# Reworking a helical minibinder against a MoaF-like domain

The starting design was a helical minibinder of 94 residues, set against a bacterial MoaF-like domain-containing protein.

Target sequence: MFKYNGKAIVVDYENGYLFQIDYLSDSELKFTSLKERTDGGPMTETETYFYKELADDIFFVNWVEEAGVVVSQILDFNKMEVDTFMTWDQEAARGGRGHLVNHGVIRFPE

Starting binder sequence: SEEREALLEAAEEGLEEVGEEVARVFKEIPGVNKKIVYNAYLSLLAAVQEPSEEAVENARSGYEKVQEDVGDDEVEDLIEAMEDVYEIVLELAQ

Here is the predicted structure of the unmutated complex.
């Protein structure tokens, strides 16, 4: 069982993205942007996520969004930091996939 | 360097202008292919974060696909905003 099932976190990324993530069950999460989206992405979406505990309180969390964006996160609750790899359809890119990496901090919402 | 920092600041300001145009297009053209617009934005953002020959090419391909897919005057300002960011990241990648 995911340790944070029934909990929420806020991920505050260095590139300016700011999301709340609610873990609704062991397999479903909902993200909600806490800022207006200027990128054309959805303000909120429910995802099927896949996770593994890599070490004590460090999780590898993955999901595929409706638009085909794939998100992979390392959540380190010891340091309260997140590292994210994101990928999307991009014909010109290697393998037809664009990507970016993004670092941020985790906090629990109030 | 001071020149590189100025270009990065200009690119970030340019992305804000792109965001304003995205919001306008989604409001005024509700049938627009949001996935293509979103992917184009992400490709520009990636190029701002890590400029390279590949990232710049991906950014250009992204907004050209928006232009091809929609192809009307209502996205002209969006494409111009995206092109402005592209030109900055092209300079950063050199």
């Amino acid at each position: 069982m995911f340790k944070y099932n029934g909990k929420a976190i806020v991920v505050d990324y260095e590139n300016g993205y700011l999301f709340q993530i609610d873990y609704l069950s062991d397999s479903e999460l909902k993200f909600t942007s806490l800022k207006e989206r200027t990128d054309g992405g959805p303000m909120t979406e429910t995802e099927t996520y896949f996770y593994k505990e890599l070490a004590d309180d460090i999780f590898f969390v993955n999901w595929v969004e409706e638009a085909g964006v794939v998100v992979s996160q390392i959540l380190d609750f010891n340091k309260m930091e997140v590292d994210t790899f994101m990928t999307w359809d991009q014909e010109a890119a290697r393998g037809g996939r664009g990507h970016l990496v993004n670092h941020g901090v985790i906090r629990f919402p109030e | 360097s001071e020149e590189r920092e100025a270009l990065l600041e200009a690119a970030e300001e340019g992305l804000e202008e792109v965001g304003e145009e995205v919001a306008r297009v989604f409001k005024e053209i509700p049938g627009v292919n949001k996935k293509i617009v979103y992917n184009a934005y992400l490709s520009l953002l990636a190029a701002v974060q890590e400029p390279s020959e590949e990232a710049v090419e991906n950014a250009r391909s992204g907004y050209e696909k928006v232009q091809e897919d929609v192809g009307d005057d209502e996205v002209e300002d969006l494409i111009e905003a995206m092109e402005d960011v592209y030109e900055i990241v092209l300079e950063l990648a050199q």

The binder's second helix supplied most of the interface, lying across target strand residues that included Tyr17, Met86, Trp88 and Leu100. On one side, the first helix reached the target loop running from Arg37 to Gly41. On the other, the third helix met the loop from Gln90 to Ala93.

All structures and outcomes here came from a prediction model, and real binding may differ. Each variant was compared with the parent sequence, meaning the best design up to that point.

## Q49Y

Binder Gln49, in the second helix, hydrogen-bonded to target Asn15 and the backbone of Val101. With tyrosine there, predicted affinity was far lower, and the model could not place the binder reliably. A rigid aromatic ring probably could not reproduce the bonds made by glutamine's flexible amide.

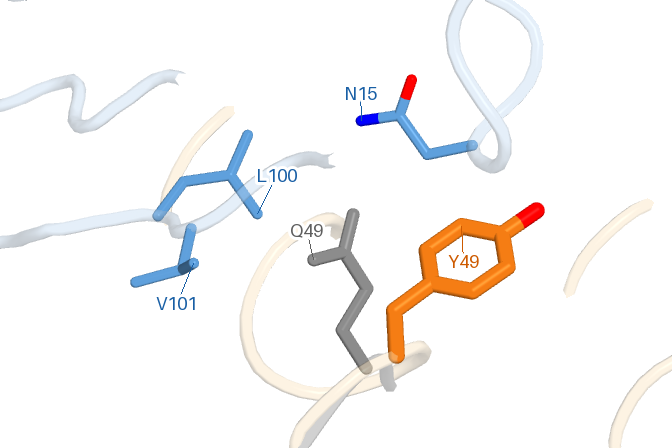
Q49Y near target Asn15, Leu100 and Val101, with the old side chain in gray, the new one in orange and target residues in blue. In every panel, a dashed line is a polar contact in that particular model; the description keeps to bonds found in a majority of the models.

## S43A + L45I + E54V

In the binder's second helix, Ser43 hydrogen-bonded to target Trp88 and Gln90, while Leu45 rested against Tyr17 and Leu100. Glu54, in the third helix, only grazed target Ala93 and Arg94. The variant came out far behind in the prediction, with no dependable binding geometry. Losing the serine hydroxyl or reshaping the leucine could each have mattered.

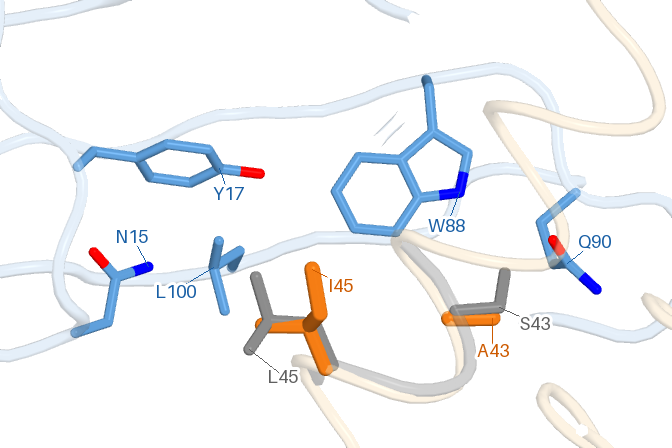
L45I and S43A with target Asn15, Tyr17, Trp88, Gln90 and Leu100.

## N58K

Binder Asn58, in the third helix, nestled against target Gln90 and Ala93. Its backbone hydrogen-bonded to Gln90, and it also bonded to the backbone of Ala93. Lysine was predicted to be strongly deleterious, leaving the binder's position uncertain. Its long, charged side chain may have been a poor substitute for a short amide so close to the loop.

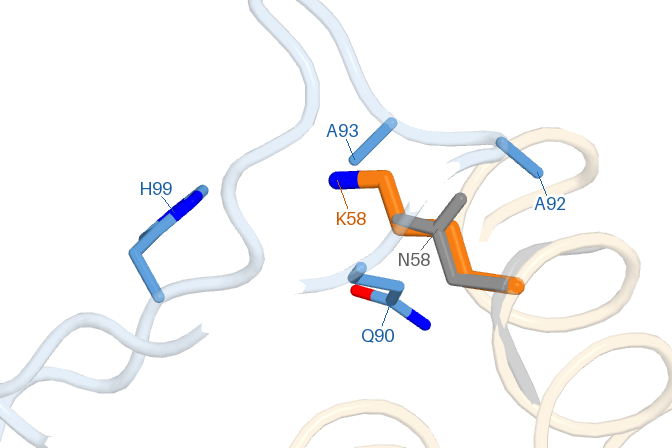
N58K beside target Gln90, Ala92, Ala93 and His99.

## V22I

Binder Val22, in the first helix, lightly brushed target Thr38, Asp39 and Gly40. Isoleucine came out ahead in the prediction. The new side chain settled against Asp39, suggesting that its extra carbon filled a small gap. V22I became part of the parent sequence.

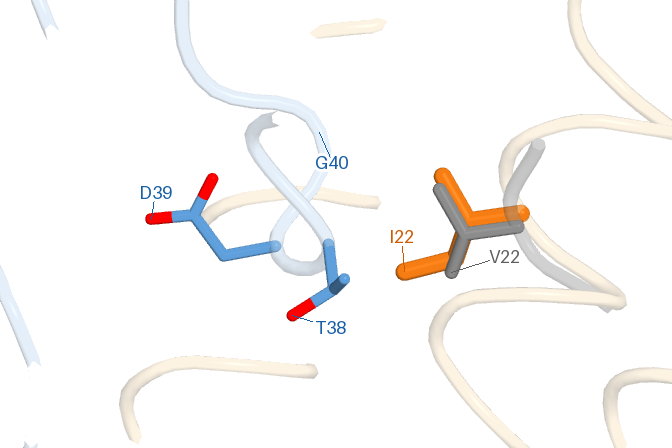
V22I facing target Thr38, Asp39 and Gly40.

## G19A + A46G + S61N

These substitutions involved all three binder helices. Gly19 skimmed target Thr38, Ala46 sat against Trp88, and Ser61 hydrogen-bonded to Gln90. Predicted affinity fell sharply, and no trustworthy complex emerged. Glycine at 46 removed a methyl group from beside Trp88 and may have loosened the helix, while asparagine at 61 may have crowded Gln90. Neither effect was isolated.

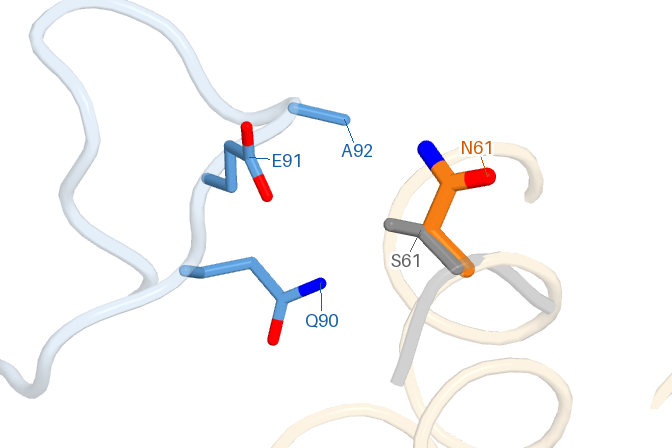
S61N next to target Gln90, Glu91 and Ala92.

## Y41W + L45M + N58H

Binder Tyr41, in the second helix, leaned on target Asp39. Leu45 touched Tyr17 and Leu100, and Asn58 held the Gln90 loop. Together, the substitutions were predicted to be deleterious.

Trp41 reached target Thr38 as well as Asp39, but Met45 lost Leu100. His58 kept the backbone bond to Gln90 and added contact with Ala92, while losing the bond to Ala93. The losses plausibly outweighed the gains, though no single substitution could be blamed.

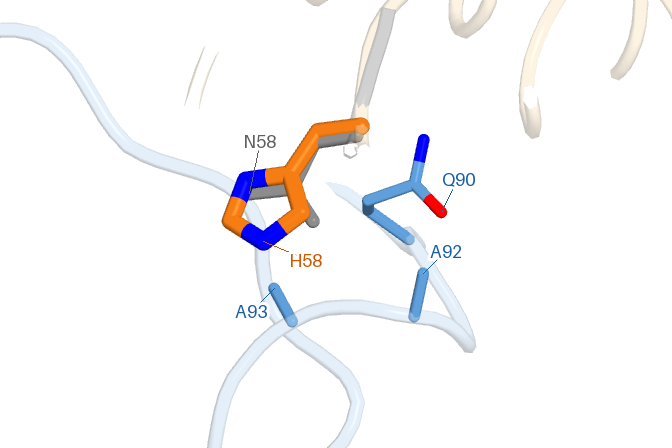
N58H against target Gln90, Ala92 and Ala93.

## S61A

This variant removed the hydroxyl through which binder Ser61 bonded to target Gln90. It was predicted to be neutral, and the parent sequence was retained. Ala61 made only faint contact with Gln90 and Ala92. The serine's bond apparently added little, perhaps because binder Ser43 and Asn58 also engaged Gln90.

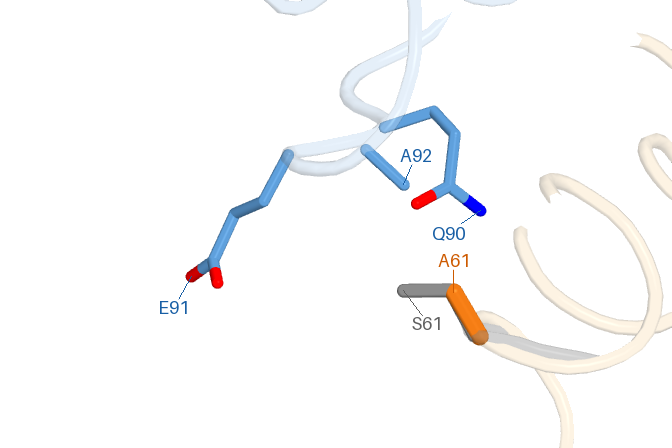
S61A alongside target Gln90, Glu91 and Ala92.

## F26L

Binder Phe26, in the first helix, lay against target Gly40. Leucine left predicted affinity about the same and was not adopted. It scarcely reached Gly40, so close contact from the ring seemed to be dispensable.

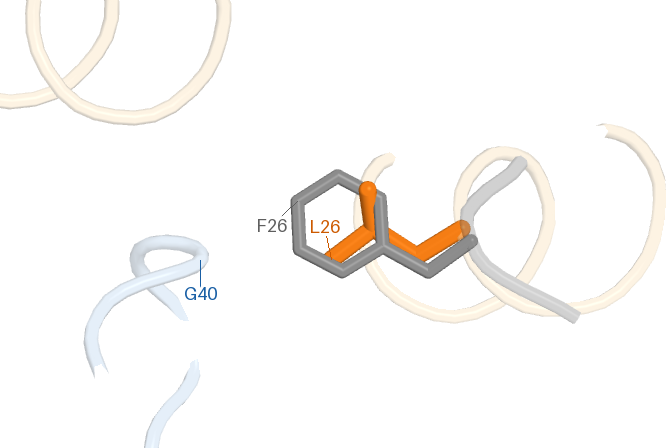
F26L opposite target Gly40.

## L45I

Here binder Leu45, the partner of target Tyr17 and Leu100, was changed alone. The variant finished far behind in the prediction, and the model found no convincing placement for it. Isoleucine is as large and hydrophobic as leucine but branches closer to the backbone, so shape probably mattered. This substitution could have been enough to explain the result for S43A + L45I + E54V.

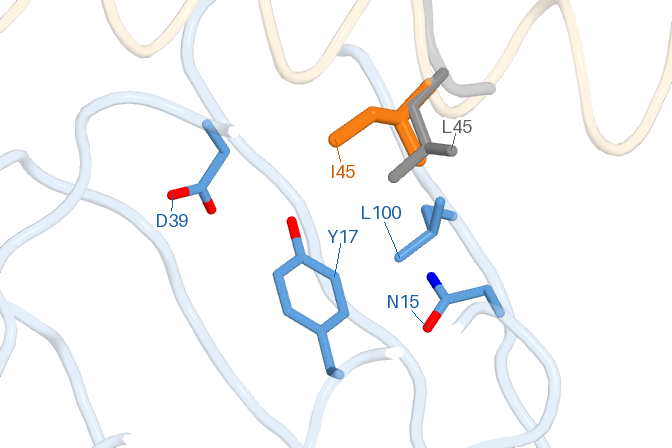
L45I among target Asn15, Tyr17, Asp39 and Leu100.

## G19R

Binder Gly19, in the first helix, had only marginal contact with target Thr38. Predicted affinity was lower with arginine. Arg19 did lie against Thr38, but elsewhere binder Tyr38 lost contact with target Val69. The large side chain may have nudged the binder out of position, although the contacts did not settle the cause.

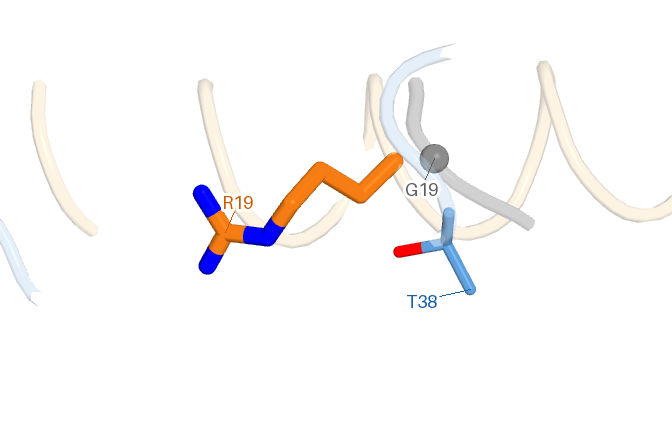
G19R next to target Thr38.

## Y41R + L45F + G62D

Binder Tyr41 rested on target Asp39, Leu45 met Tyr17 and Leu100, and Gly62 in the third helix just reached Gln90. The combination was predicted to be highly deleterious and gave no reliable complex. Phenylalanine may have been too bulky at 45, and Asp62 would have put a negative charge near the loop carrying target Glu91. The contribution of each substitution remained unknown.

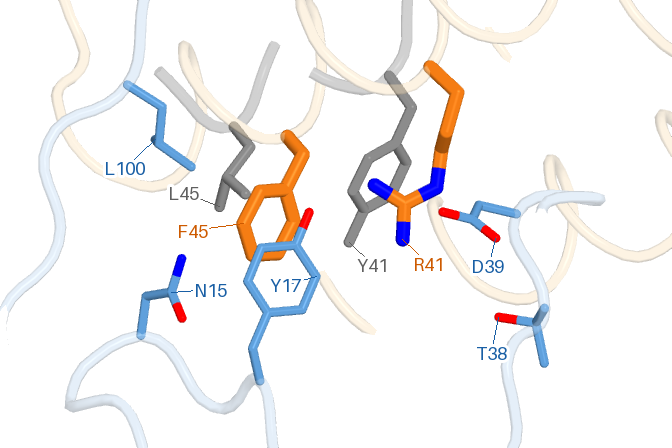
L45F and Y41R with target Asn15, Tyr17, Thr38, Asp39 and Leu100.

## N58K with Ile22 present

Lysine again replaced binder Asn58, the neighbor of target Gln90 and Ala93, now in the parent sequence carrying V22I. Predicted affinity was much lower. This time the complex could be interpreted: Lys58 touched both residues and kept its backbone bond to Gln90, but the bond to the Ala93 backbone was gone. Histidine had lost the same bond, which suggested that asparagine's amide was particularly well suited to this loop.

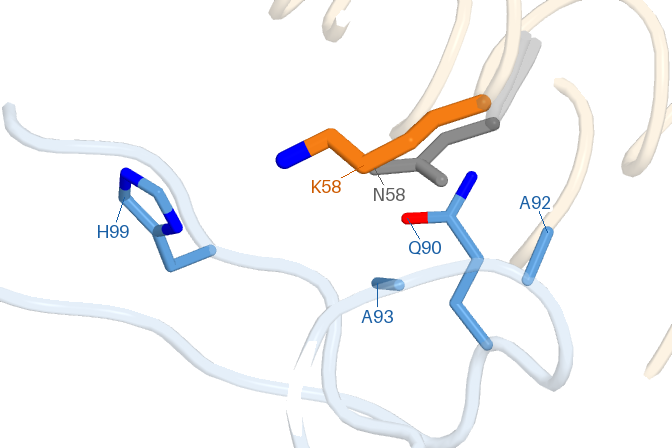
N58K in the Ile22 binder, with target Gln90, Ala92, Ala93 and His99.

## K35D + S43I + E54L

Binder Lys35, in the second helix, touched target Ala67 and formed a salt bridge with Asp89. Ser43 bonded to Trp88 and Gln90, and Glu54 lay at the fringe near Ala93 and Arg94. This variant trailed far behind in the prediction, without a well-defined binding arrangement. Aspartate at 35 would be expected to repel Asp89, and isoleucine at 43 put bulk where a hydroxyl had been. Either could have contributed.

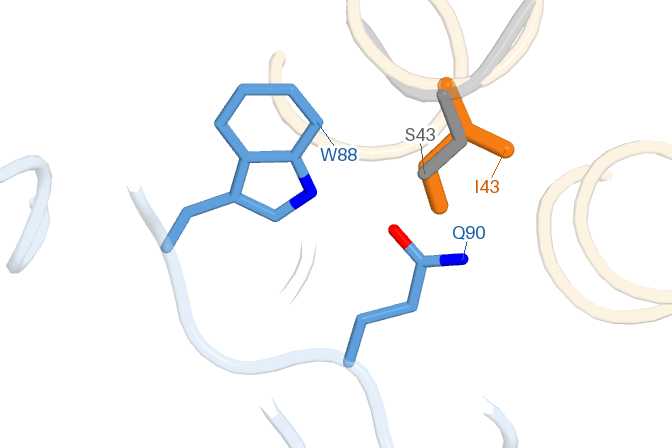
S43I beside target Trp88 and Gln90.

## K35L

Changing binder Lys35 alone removed the positive charge facing target Asp89, next to its contact with Ala67. The substitution was predicted to be strongly deleterious. Leu35 still touched Ala67 but no longer engaged Asp89, pointing to the salt bridge as lysine's main contribution.

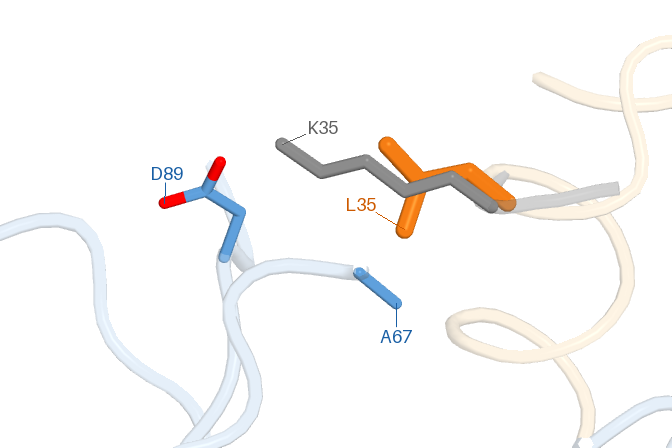
K35L near target Ala67 and Asp89.

## N39S

Binder Asn39, in the second helix, lay against target Trp88 and hydrogen-bonded to the backbone of Asp89. Serine came out behind in the prediction. It made only glancing contact with both residues and lost the bond. Although polar, it was probably too short for the job.

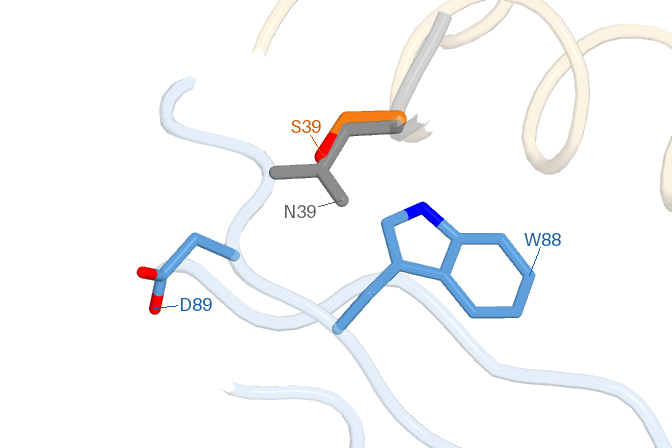
N39S facing target Trp88 and Asp89.

## G31K + Y38R + E54S

Binder Gly31 sat in a loop with no persistent target contact, and Glu54 grazed target Ala93 and Arg94. Binder Tyr38, in the second helix, hydrogen-bonded to target Arg37 and touched Asp39, Gly40, Gly41 and Val69. Predicted affinity was higher, and all three substitutions were carried forward.

Arg38 formed salt bridges with target Asp39 and Glu65 and stayed against Gly41. It gave up the tyrosine's other contacts and brought a like charge close to Arg37. Nearby, binder Tyr41 gained a hydrogen bond to target Thr38, while Lys31 and Ser54 made no lasting contact. The salt bridges were a plausible source of the gain, but Y38R was never tested alone.

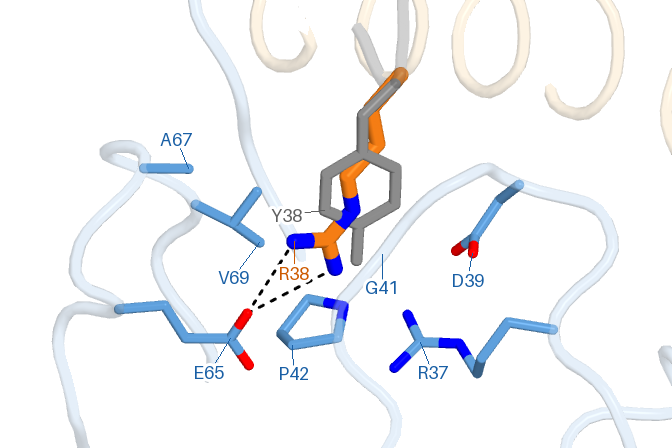
Y38R surrounded by target Arg37, Asp39, Gly41, Pro42, Glu65, Ala67 and Val69.

## The final design

The best design carried V22I + G31K + Y38R + E54S. It came out far ahead of the start in the prediction, with a confidently modelled interface.

Final binder sequence: SEEREALLEAAEEGLEEVGEEIARVFKEIPKVNKKIVRNAYLSLLAAVQEPSESAVENARSGYEKVQEDVGDDEVEDLIEAMEDVYEIVLELAQ

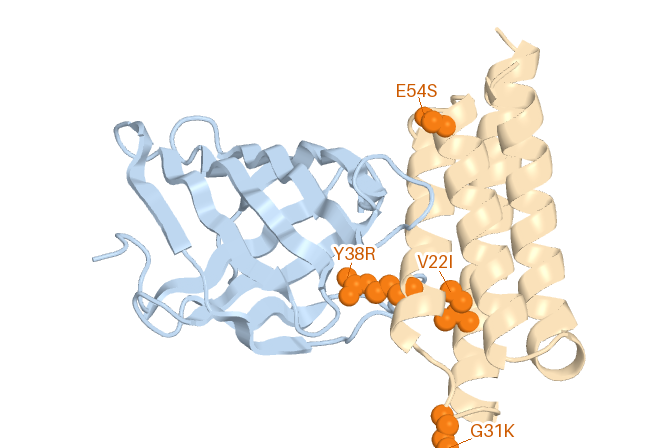
The final complex, with the target in pale blue, the binder in pale orange and side chains that differ from the start as orange spheres.

## What this target wants from a binder

The predictions favored keeping the center of the binder's second helix intact. Leucine suited position 45, against target Tyr17 and Leu100, where even isoleucine was poorly tolerated. Binder Leu42 and Ala46 covered Trp88, and Ser43 bonded to Trp88 and Gln90, though none of these was changed alone.

Around that center, the model preferred amides that reached the target's backbone: binder Asn39 to Asp89, Gln49 to Val101, and Asn58 to Ala93. It also favored positive charges facing target acids, most clearly Lys35 at Asp89 and, less certainly, Arg38 at Asp39 and Glu65. Isoleucine was preferred to valine at binder position 22, while positions 26 and 61 tolerated somewhat smaller side chains.

The predictions argued against removing the charge at binder position 35, shortening the side chain at 39, or placing tyrosine at 49, lysine at 58 or arginine at 19. Both advances involved closer engagement of the target loop around Asp39, with the other anchoring contacts preserved.